The target is a transcriptional regulator with an XRE-family HTH domain from Comamonadaceae, possibly one domain of the full protein: MDSQDSKQHLWRSLEVLMEHHYGAVNINRLSRESGVGLGTVARLKSSDSSIALDKLDKLAAVFGVEPWQLLKPGYSPTESAGAFSPLAADIAKALDAVHDPAAQQRAYALALQVIGLANSPVPASQSNGHAPIPSPTPHQ

The starting design is a 66-residue minibinder: SPSQRKIDRAIDTLEDKIQHHKKVDKRYKAKAARGEDSKEDERKERRARKDVFDAAEILLDIALNQ

The two are predicted to dock like this:
């Protein structure tokens, strides 16, 4: 159901956000605060109208969220933004730096094994906490 | 390219360290299942594990700084 209809996700996300921020679904208030016409906001409820991207931007701005967050299935106001942590971003950059596709696939497979090892229990004579993964050193 | 050759060598090294750790870990677990493991067996596994993480860090550093 999810990837098939972004218009349904848009309305559901706006419902959740209005309940959270306004205490109720309130399309008049949403229209006033966003600058999107009341008729346009009202038609989002039926989930069969498309919306211009500039209006999507305006709706997202009311709640301080990114426009793409309104379009995903199952929006939650407590979910973090979709950006990766700096550590995860560095790993992605490192993988992209491997230009030969065969070498890149090897590096990917080995990285999964390293992560698996980091999550493995330490041999039985240990009390706990053996698998410290060294953090990448920040570069200047 | 010189930077890609450094990356290729670091990938090979990481794979070697992972394969070595697998052998050490398999031997340790077999001994432990029989109650025959020692502190030296544990230290061997720990060294091999550290060598894996060290090789991974080197690969990451080379790839990020090319």
């Amino acid at each position: 159901m999810d990837s098939q209809d972004s218009k349904q996700h848009l309305w559901r996300s706006l419902e959740v956000l209005m309940e959270h921020h306004y205490g109720a679904v309130n399309i008049n208030r949403l229209s006033r605060e966003s600058g999107v016409g009341l008729g346009t906001v009202a038609r989002l409820k039926s989930s069969d109208s498309s919306i211009a991207l500039d209006k999507l931007d305006k709706l997202a701005a009311v709640f301080g969220v990114e426009p793409w967050q309104l379009l995903k299935p199952g929006y939650s106001p407590t979910e973090s933004a979709g950006a990766f942590s700096p550590l995860a971003a560095d790993i992605a950059k490192a993988l992209d730096a491997v230009h030969d596709p065969a070498a890149q696939q090897r590096a990917y497979a080995l990285a999964l094994q390293v992560i698996g090892l980091a999550n493995s229990p330490v041999p039985a004579s240990q009390s706990n906490g053996h698998a410290p993964i060294p953090s990448p050193t920040p570069h200047q | 390219s010189p930077s890609q050759r450094k990356i290729d060598r670091a990938i090979d090294t990481l794979e070697d360290k992972i394969q070595h750790h697998k052998k050490v870990d398999k031997r340790y677990k077999a001994k432990a299942a029989r109650g025959e493991d020692s502190k030296e067996d544990e230290r061997k596994e720990r060294r091999a594990r550290k060598d894996v993480f060290d090789a991974a860090e080197i690969l990451l550093d080379i790839a990020l700084n090319q």

The binder lays two helices against a helical stretch of the target, roughly Asp90 to Ala118, and the loop that follows. Much of this site is nonpolar, including target Ala94, Val98, Leu110, Val114 and Leu117, with Arg106 and Gln113 offering polar partners. Every structure here, and every gain, loss or lack of change, is a computational estimate rather than a measurement.

Each mutant is made from and compared with the template, the best design so far, which at first is the starting design.

## Mutant 1: E15K

Binder Glu15, in the first helix, forms a salt bridge with target Arg106 and rests against Leu110. With lysine there, predicted binding is much weaker. The model finds no reliable pose, probably because an attraction to Arg106 has become a repulsion between positive charges.

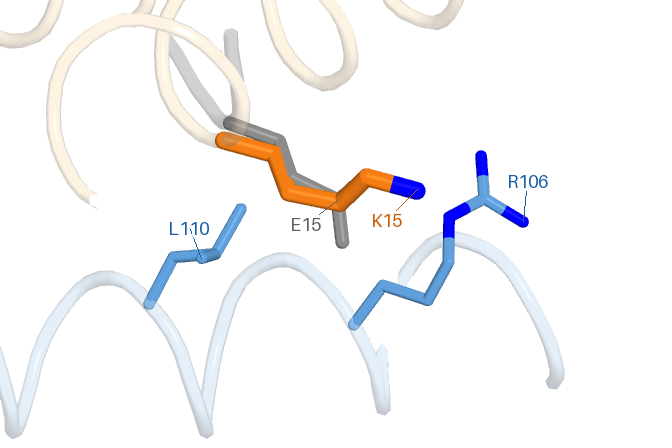
E15K beside target Arg106 and Leu110, with the old side chain gray, the new one orange and target residues blue. These views use one predicted model apiece and draw its polar contacts as dashes; the text goes by what most predictions agree on, which may be fewer bonds.

## Mutant 2: L14D

Binder Leu14, in the first helix, sits against target Leu110 and Val114. The aspartate mutant is less likely to bind, by the model, and its placement is uncertain. Burying a carboxylate means stripping away its water, a cost these nonpolar neighbors presumably cannot repay.

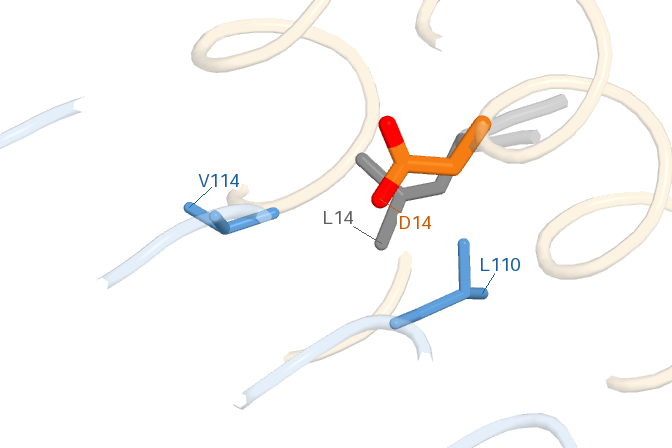
L14D with target Leu110 and Val114.

## Mutant 3: F53W

In the second helix, binder Phe53 covers target Val114, Leu117 and Ala118. Tryptophan makes predicted binding far weaker, and no dependable complex emerges. The side chain is still aromatic, so the likely trouble is fitting the larger double ring.

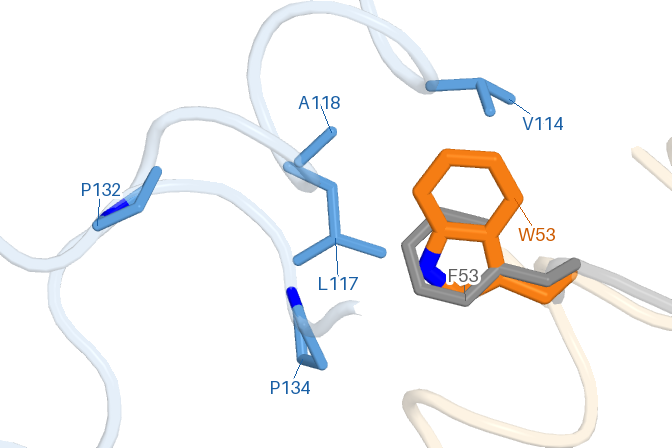
F53W among target Val114, Leu117, Ala118, Pro132 and Pro134.

## Mutant 4: I11T+I18A+R49D

Binder Ile11 touches target Ala103, Arg106 and Ala107, and binder Ile18 meets Leu110 and Gln113. Binder Arg49 lies against target Leu117 and hydrogen-bonds to its backbone. By the model, this mutant is much less likely to bind, with no settled pose. Both isoleucine replacements shed nonpolar surface, and aspartate cannot donate arginine's hydrogen bond. Any of these could be responsible.

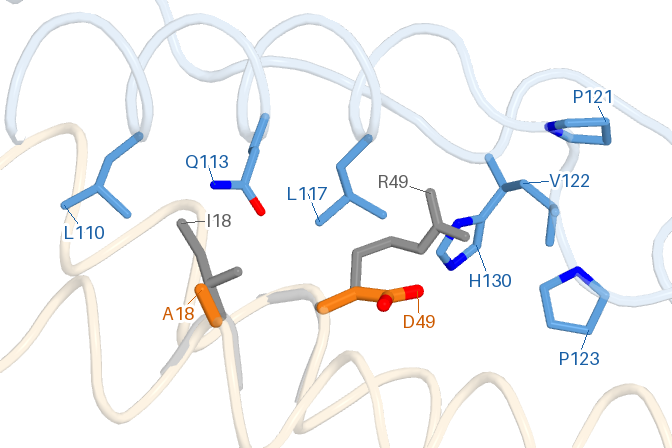
R49D and I18A near target Leu110, Gln113, Leu117 and Pro121 to Pro123.

## Mutant 5: I11V+K22R+D61P

Binder Ile11 adjoins target Ala103, Arg106 and Ala107, binder Lys22 hydrogen-bonds to Gln113, and binder Asp61 has no lasting target partner. Predicted binding is much weaker, leaving the new contacts unresolved. Proline may disrupt the second helix, since it lacks a backbone amide hydrogen, but the two conservative mutations could also contribute.

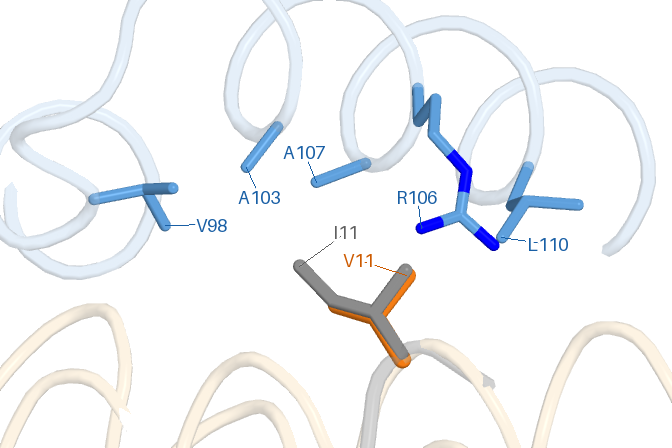
I11V amid target Val98, Ala103, Arg106, Ala107 and Leu110.

## Mutant 6: E15V+E42D+Q66Y

Binder Glu15 pairs with target Arg106, binder Glu42 hydrogen-bonds to Ser125, and the binder's terminal Gln66 grazes Ala97 and His99. The model rates this combination far less likely to bind and cannot place it reliably. Losing the salt bridge is a plausible cause, though it is not tested alone here.

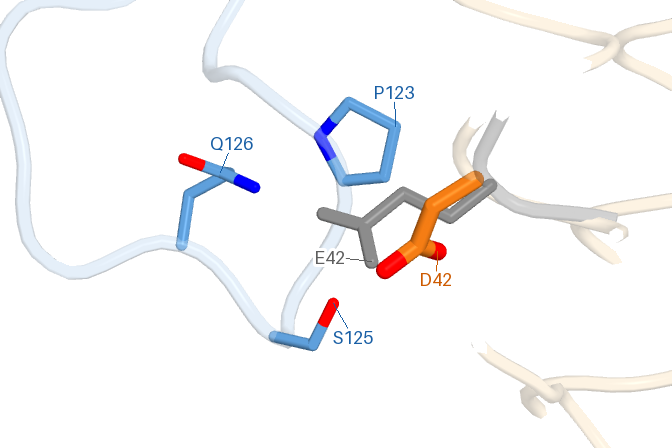
E42D next to target Pro123, Ser125 and Gln126.

## Mutant 7: L14F

Binder Leu14, which contacts target Leu110 and Val114, becomes an aromatic residue. Predicted binding is far weaker, without a trustworthy pose. Taken with L14D, this suggests that the position needs both nonpolar character and a suitable shape, and that a rigid ring crowds it.

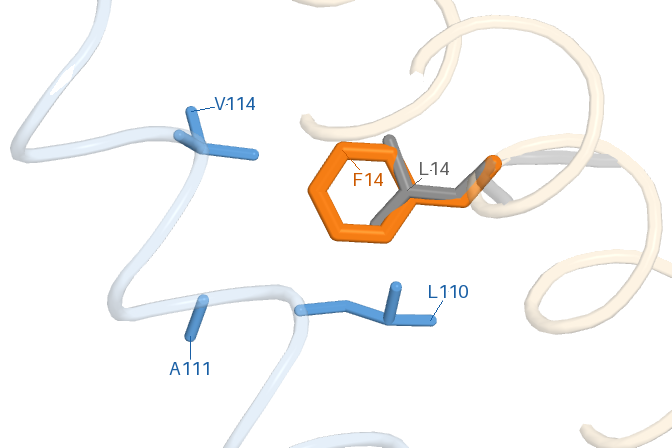
L14F facing target Leu110, Ala111 and Val114.

## Mutant 8: I18V+A63G+L64F

Binder Ile18 touches target Leu110 and Gln113. Near the end of the second helix, binder Ala63 meets target Ala94, and binder Leu64 meets Asp90, Lys93 and Ala94. The mutant is much less likely to bind, by the model, and has no clear docked position. Valine may leave a gap, glycine may loosen the helix, or phenylalanine may be too bulky.

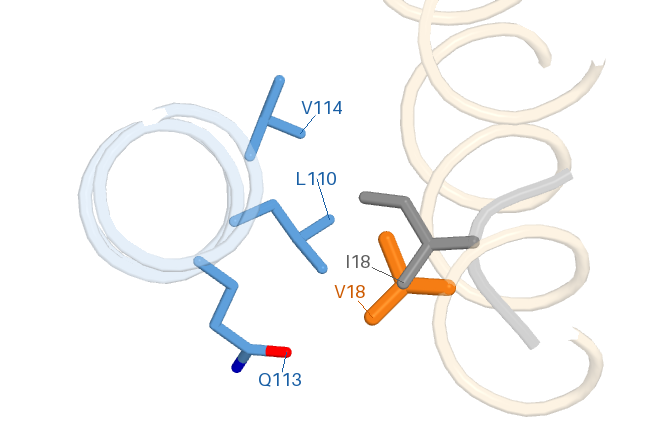
I18V with target Leu110, Gln113 and Val114.

## Mutant 9: I18D+H21R+L64E

Binder Ile18 rests on target Leu110 and Gln113, binder His21 on Leu117, and binder Leu64 on Asp90, Lys93 and Ala94. With all three charged, predicted binding is much weaker and no convincing complex forms. The likely cost is placing charges against largely nonpolar surface, although each mutation's share is unknown.

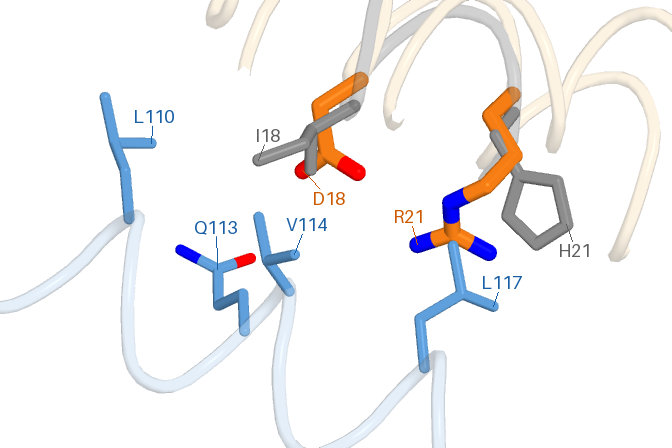
I18D and H21R opposite target Leu110, Gln113, Val114 and Leu117.

## Mutant 10: D37A

Asp37 lies in the loop between the binder's helices and makes no consistent target contact. The alanine mutant is more likely to bind, by the model, and becomes the template. Ala37 has no regular partner either, so its contacts do not explain the gain. An indirect effect on the loop's shape or charge is possible.

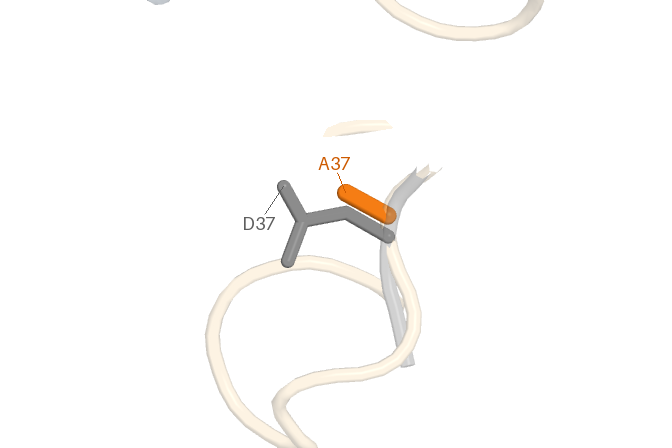
D37A in the binder's loop, with no target residue near enough to draw.

## Mutant 11: E15R+R49Q+L64P

Binder Glu15 pairs with target Arg106, and binder Leu64 touches Asp90, Lys93 and Ala94. In this template, binder Arg49 hydrogen-bonds to the backbone of target Leu117, Ser120 and Pro121 and leans on Leu117 and Val122. Predicted binding is far weaker, with the pose undetermined. Charge reversal, glutamine's shorter reach and a helical proline are all plausible causes.

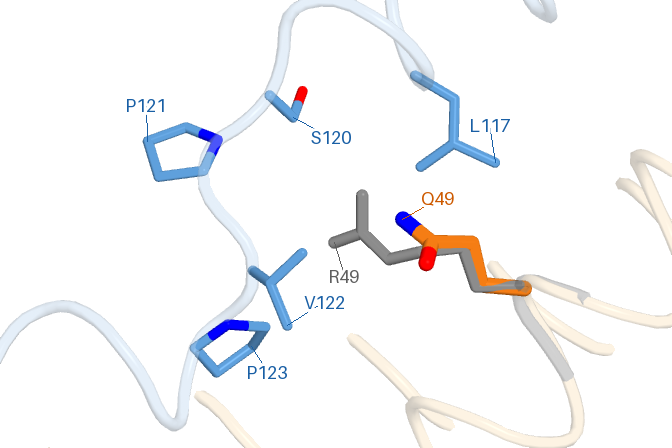
R49Q alongside target Leu117 and Ser120 to Pro123.

## Mutant 12: H21N

Binder His21, in the first helix, lies against target Leu117. With asparagine, predicted binding is about the same, and the template is kept. Asn21 only brushes Leu117, and binder Arg49 loses its hydrogen bond to the target Pro121 backbone. Neither interaction therefore seems essential.

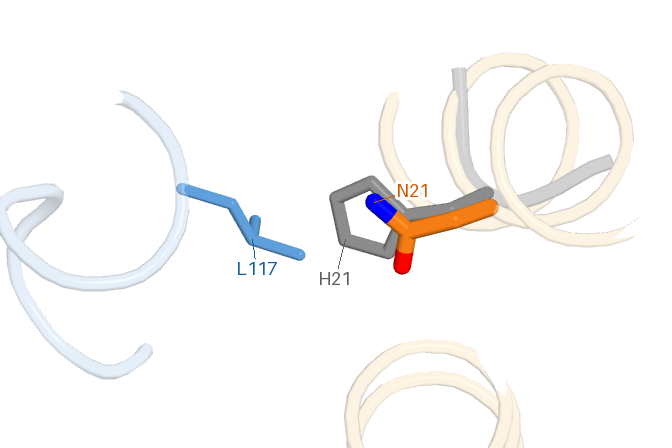
H21N beside target Leu117.

## Mutant 13: D8F+E15Y+Y28Q

Along the first helix, binder Asp8 skims target Ala103, binder Glu15 engages Arg106 and Leu110, and binder Tyr28 rests on Pro123. By the model, the mutant is far less likely to bind, and its interface cannot be defined. As in the other Glu15 replacements, the charge partner for Arg106 is gone, which may explain at least part of the loss.

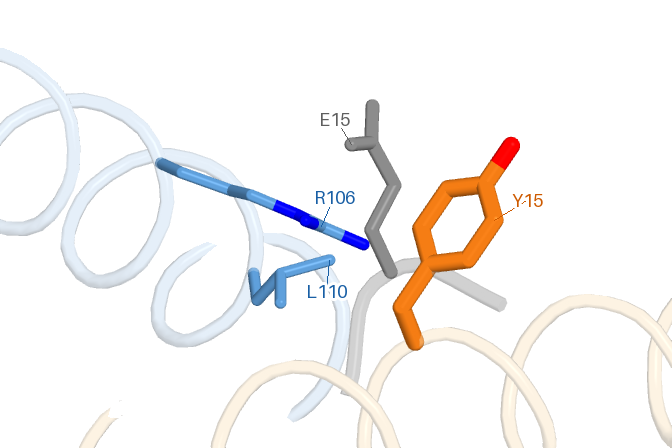
E15Y with target Arg106 and Leu110.

## Mutant 14: E42L+E45D+R46L

These second-helix positions face the target's loop: binder Glu42 now only grazes Ala124, binder Glu45 touches Pro123, and binder Arg46 touches Val122. Predicted binding is stronger, and all three mutations join D37A in the template.

Leu42 settles against target Pro123 and Ser125, Leu46 also meets Pro123, and Asp45 scarcely reaches it. Meanwhile binder Tyr28 loses Pro123, and binder Arg49 loses its hydrogen bonds to the Ser120 and Pro121 backbone. Nonpolar packing around the proline ring plausibly outweighs these losses, though no single mutation can be credited.

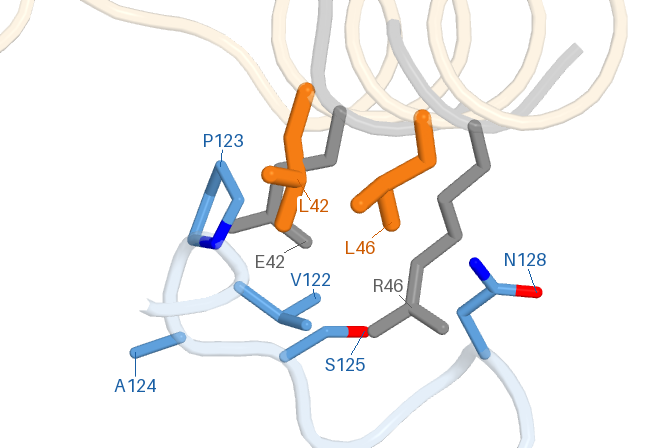
R46L and E42L near target Val122, Pro123, Ala124, Ser125 and Asn128.

## Mutant 15: I11F

Binder Ile11 nestles among target Ala103, Arg106 and Ala107. Phenylalanine leaves the design much less likely to bind, by the model, with no reliable arrangement of the chains. Small alanines let helices approach closely, and a ring here may push them apart.

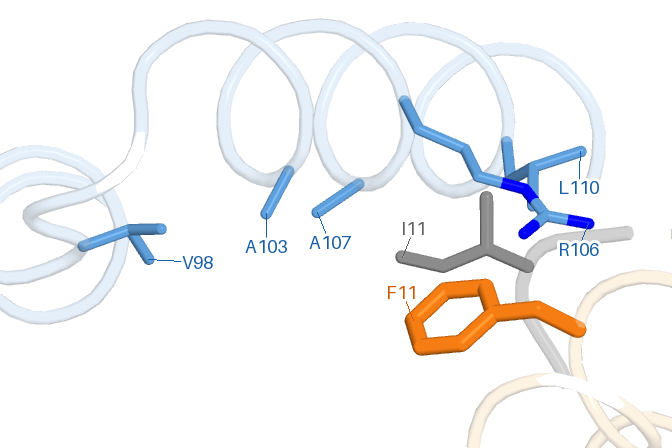
I11F among target Val98, Ala103, Arg106, Ala107 and Leu110.

## Mutant 16: K17R

Binder Lys17, in the first helix, has no persistent target contact. Predicted binding is essentially unchanged, and the mutation is not carried forward. Arg17 finds no steady partner either, so a swap that preserves charge probably alters little.

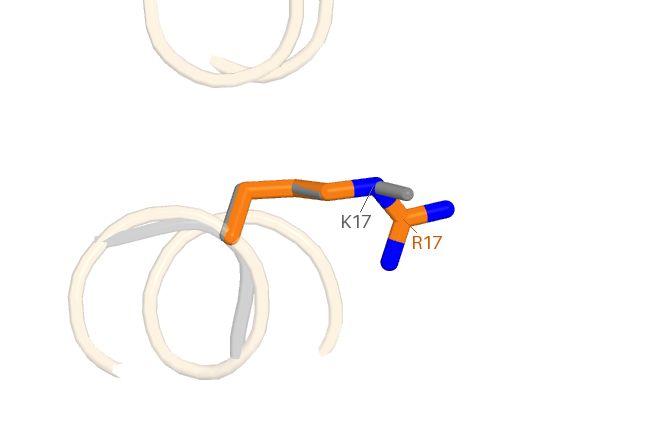
K17R on the binder, with no target residue close enough to show.

## Mutant 17: H21N+A32F+L59F

Binder His21 touches target Leu117, while Ala32 in the binder's first helix and Leu59 in its second have no stable target contacts. The mutant is more likely to bind, by the model, and becomes the template.

Phe32 lies against target Gln126 and hydrogen-bonds to it through its own backbone, Phe59 reaches target Val98, and Asn21 just brushes Leu117. Binder Ile11 trades Ala103 for Val98, and binder Tyr28 regains Pro123 and hydrogen-bonds to the Ala124 backbone. Since H21N alone is neutral on an earlier template, the gain probably comes from one or both phenylalanines enlarging the interface at its ends.

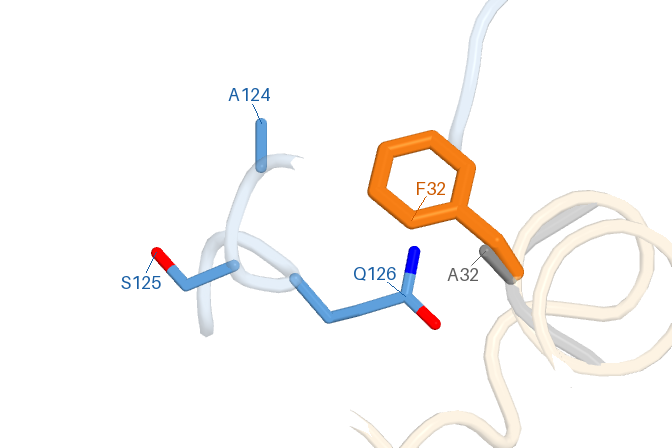
A32F next to target Ala124, Ser125 and Gln126.

## What the target favors

The best design carries H21N+A32F+D37A+E42L+E45D+R46L+L59F. Its interface is modelled with confidence, and its predicted binding is much stronger than that of the starting design.

Its sequence is: SPSQRKIDRAIDTLEDKIQHNKKVDKRYKAKFARGEASKEDLRKDLRARKDVFDAAEIFLDIALNQ

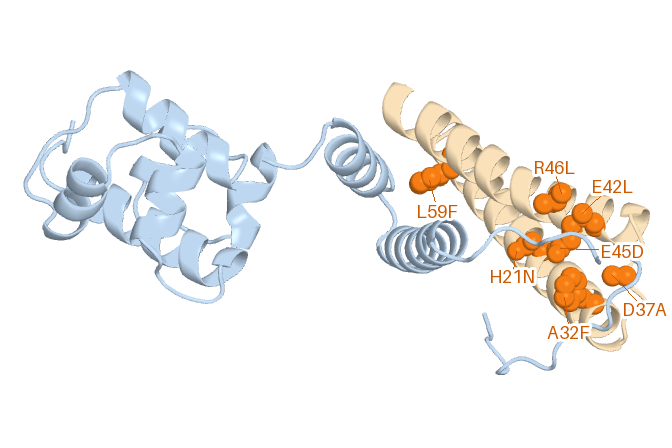
The whole final complex, with the target pale blue, the binder pale orange and side chains that differ from the start as orange spheres.

The predictions favor a closely fitted nonpolar core: binder Ile11 against target Val98, Arg106 and Ala107, binder Leu14 against Leu110 and Val114, and binder Phe53 against Val114, Leu117 and Ala118. Beside it, they favor glutamate at binder position 15 to pair with target Arg106. Nonpolar Ile18 and Leu64 and the hydrogen-bond donor Arg49 also seem worth keeping in the binder, though they are changed only in combinations.

The modelled gains come from the periphery. Favored designs have leucines at binder positions 42 and 46 around target Pro123, and phenylalanines at 32 and 59 against Gln126 and Val98, each introduced as part of a group. They also have alanine at binder position 37, which touches target Gln126 in the final complex.

The predictions argue against larger aromatic side chains at binder positions 11, 14 and 53, a carboxylate at 14, and a positive charge facing target Arg106. With less certainty, they also disfavor proline or glycine late in the binder's second helix.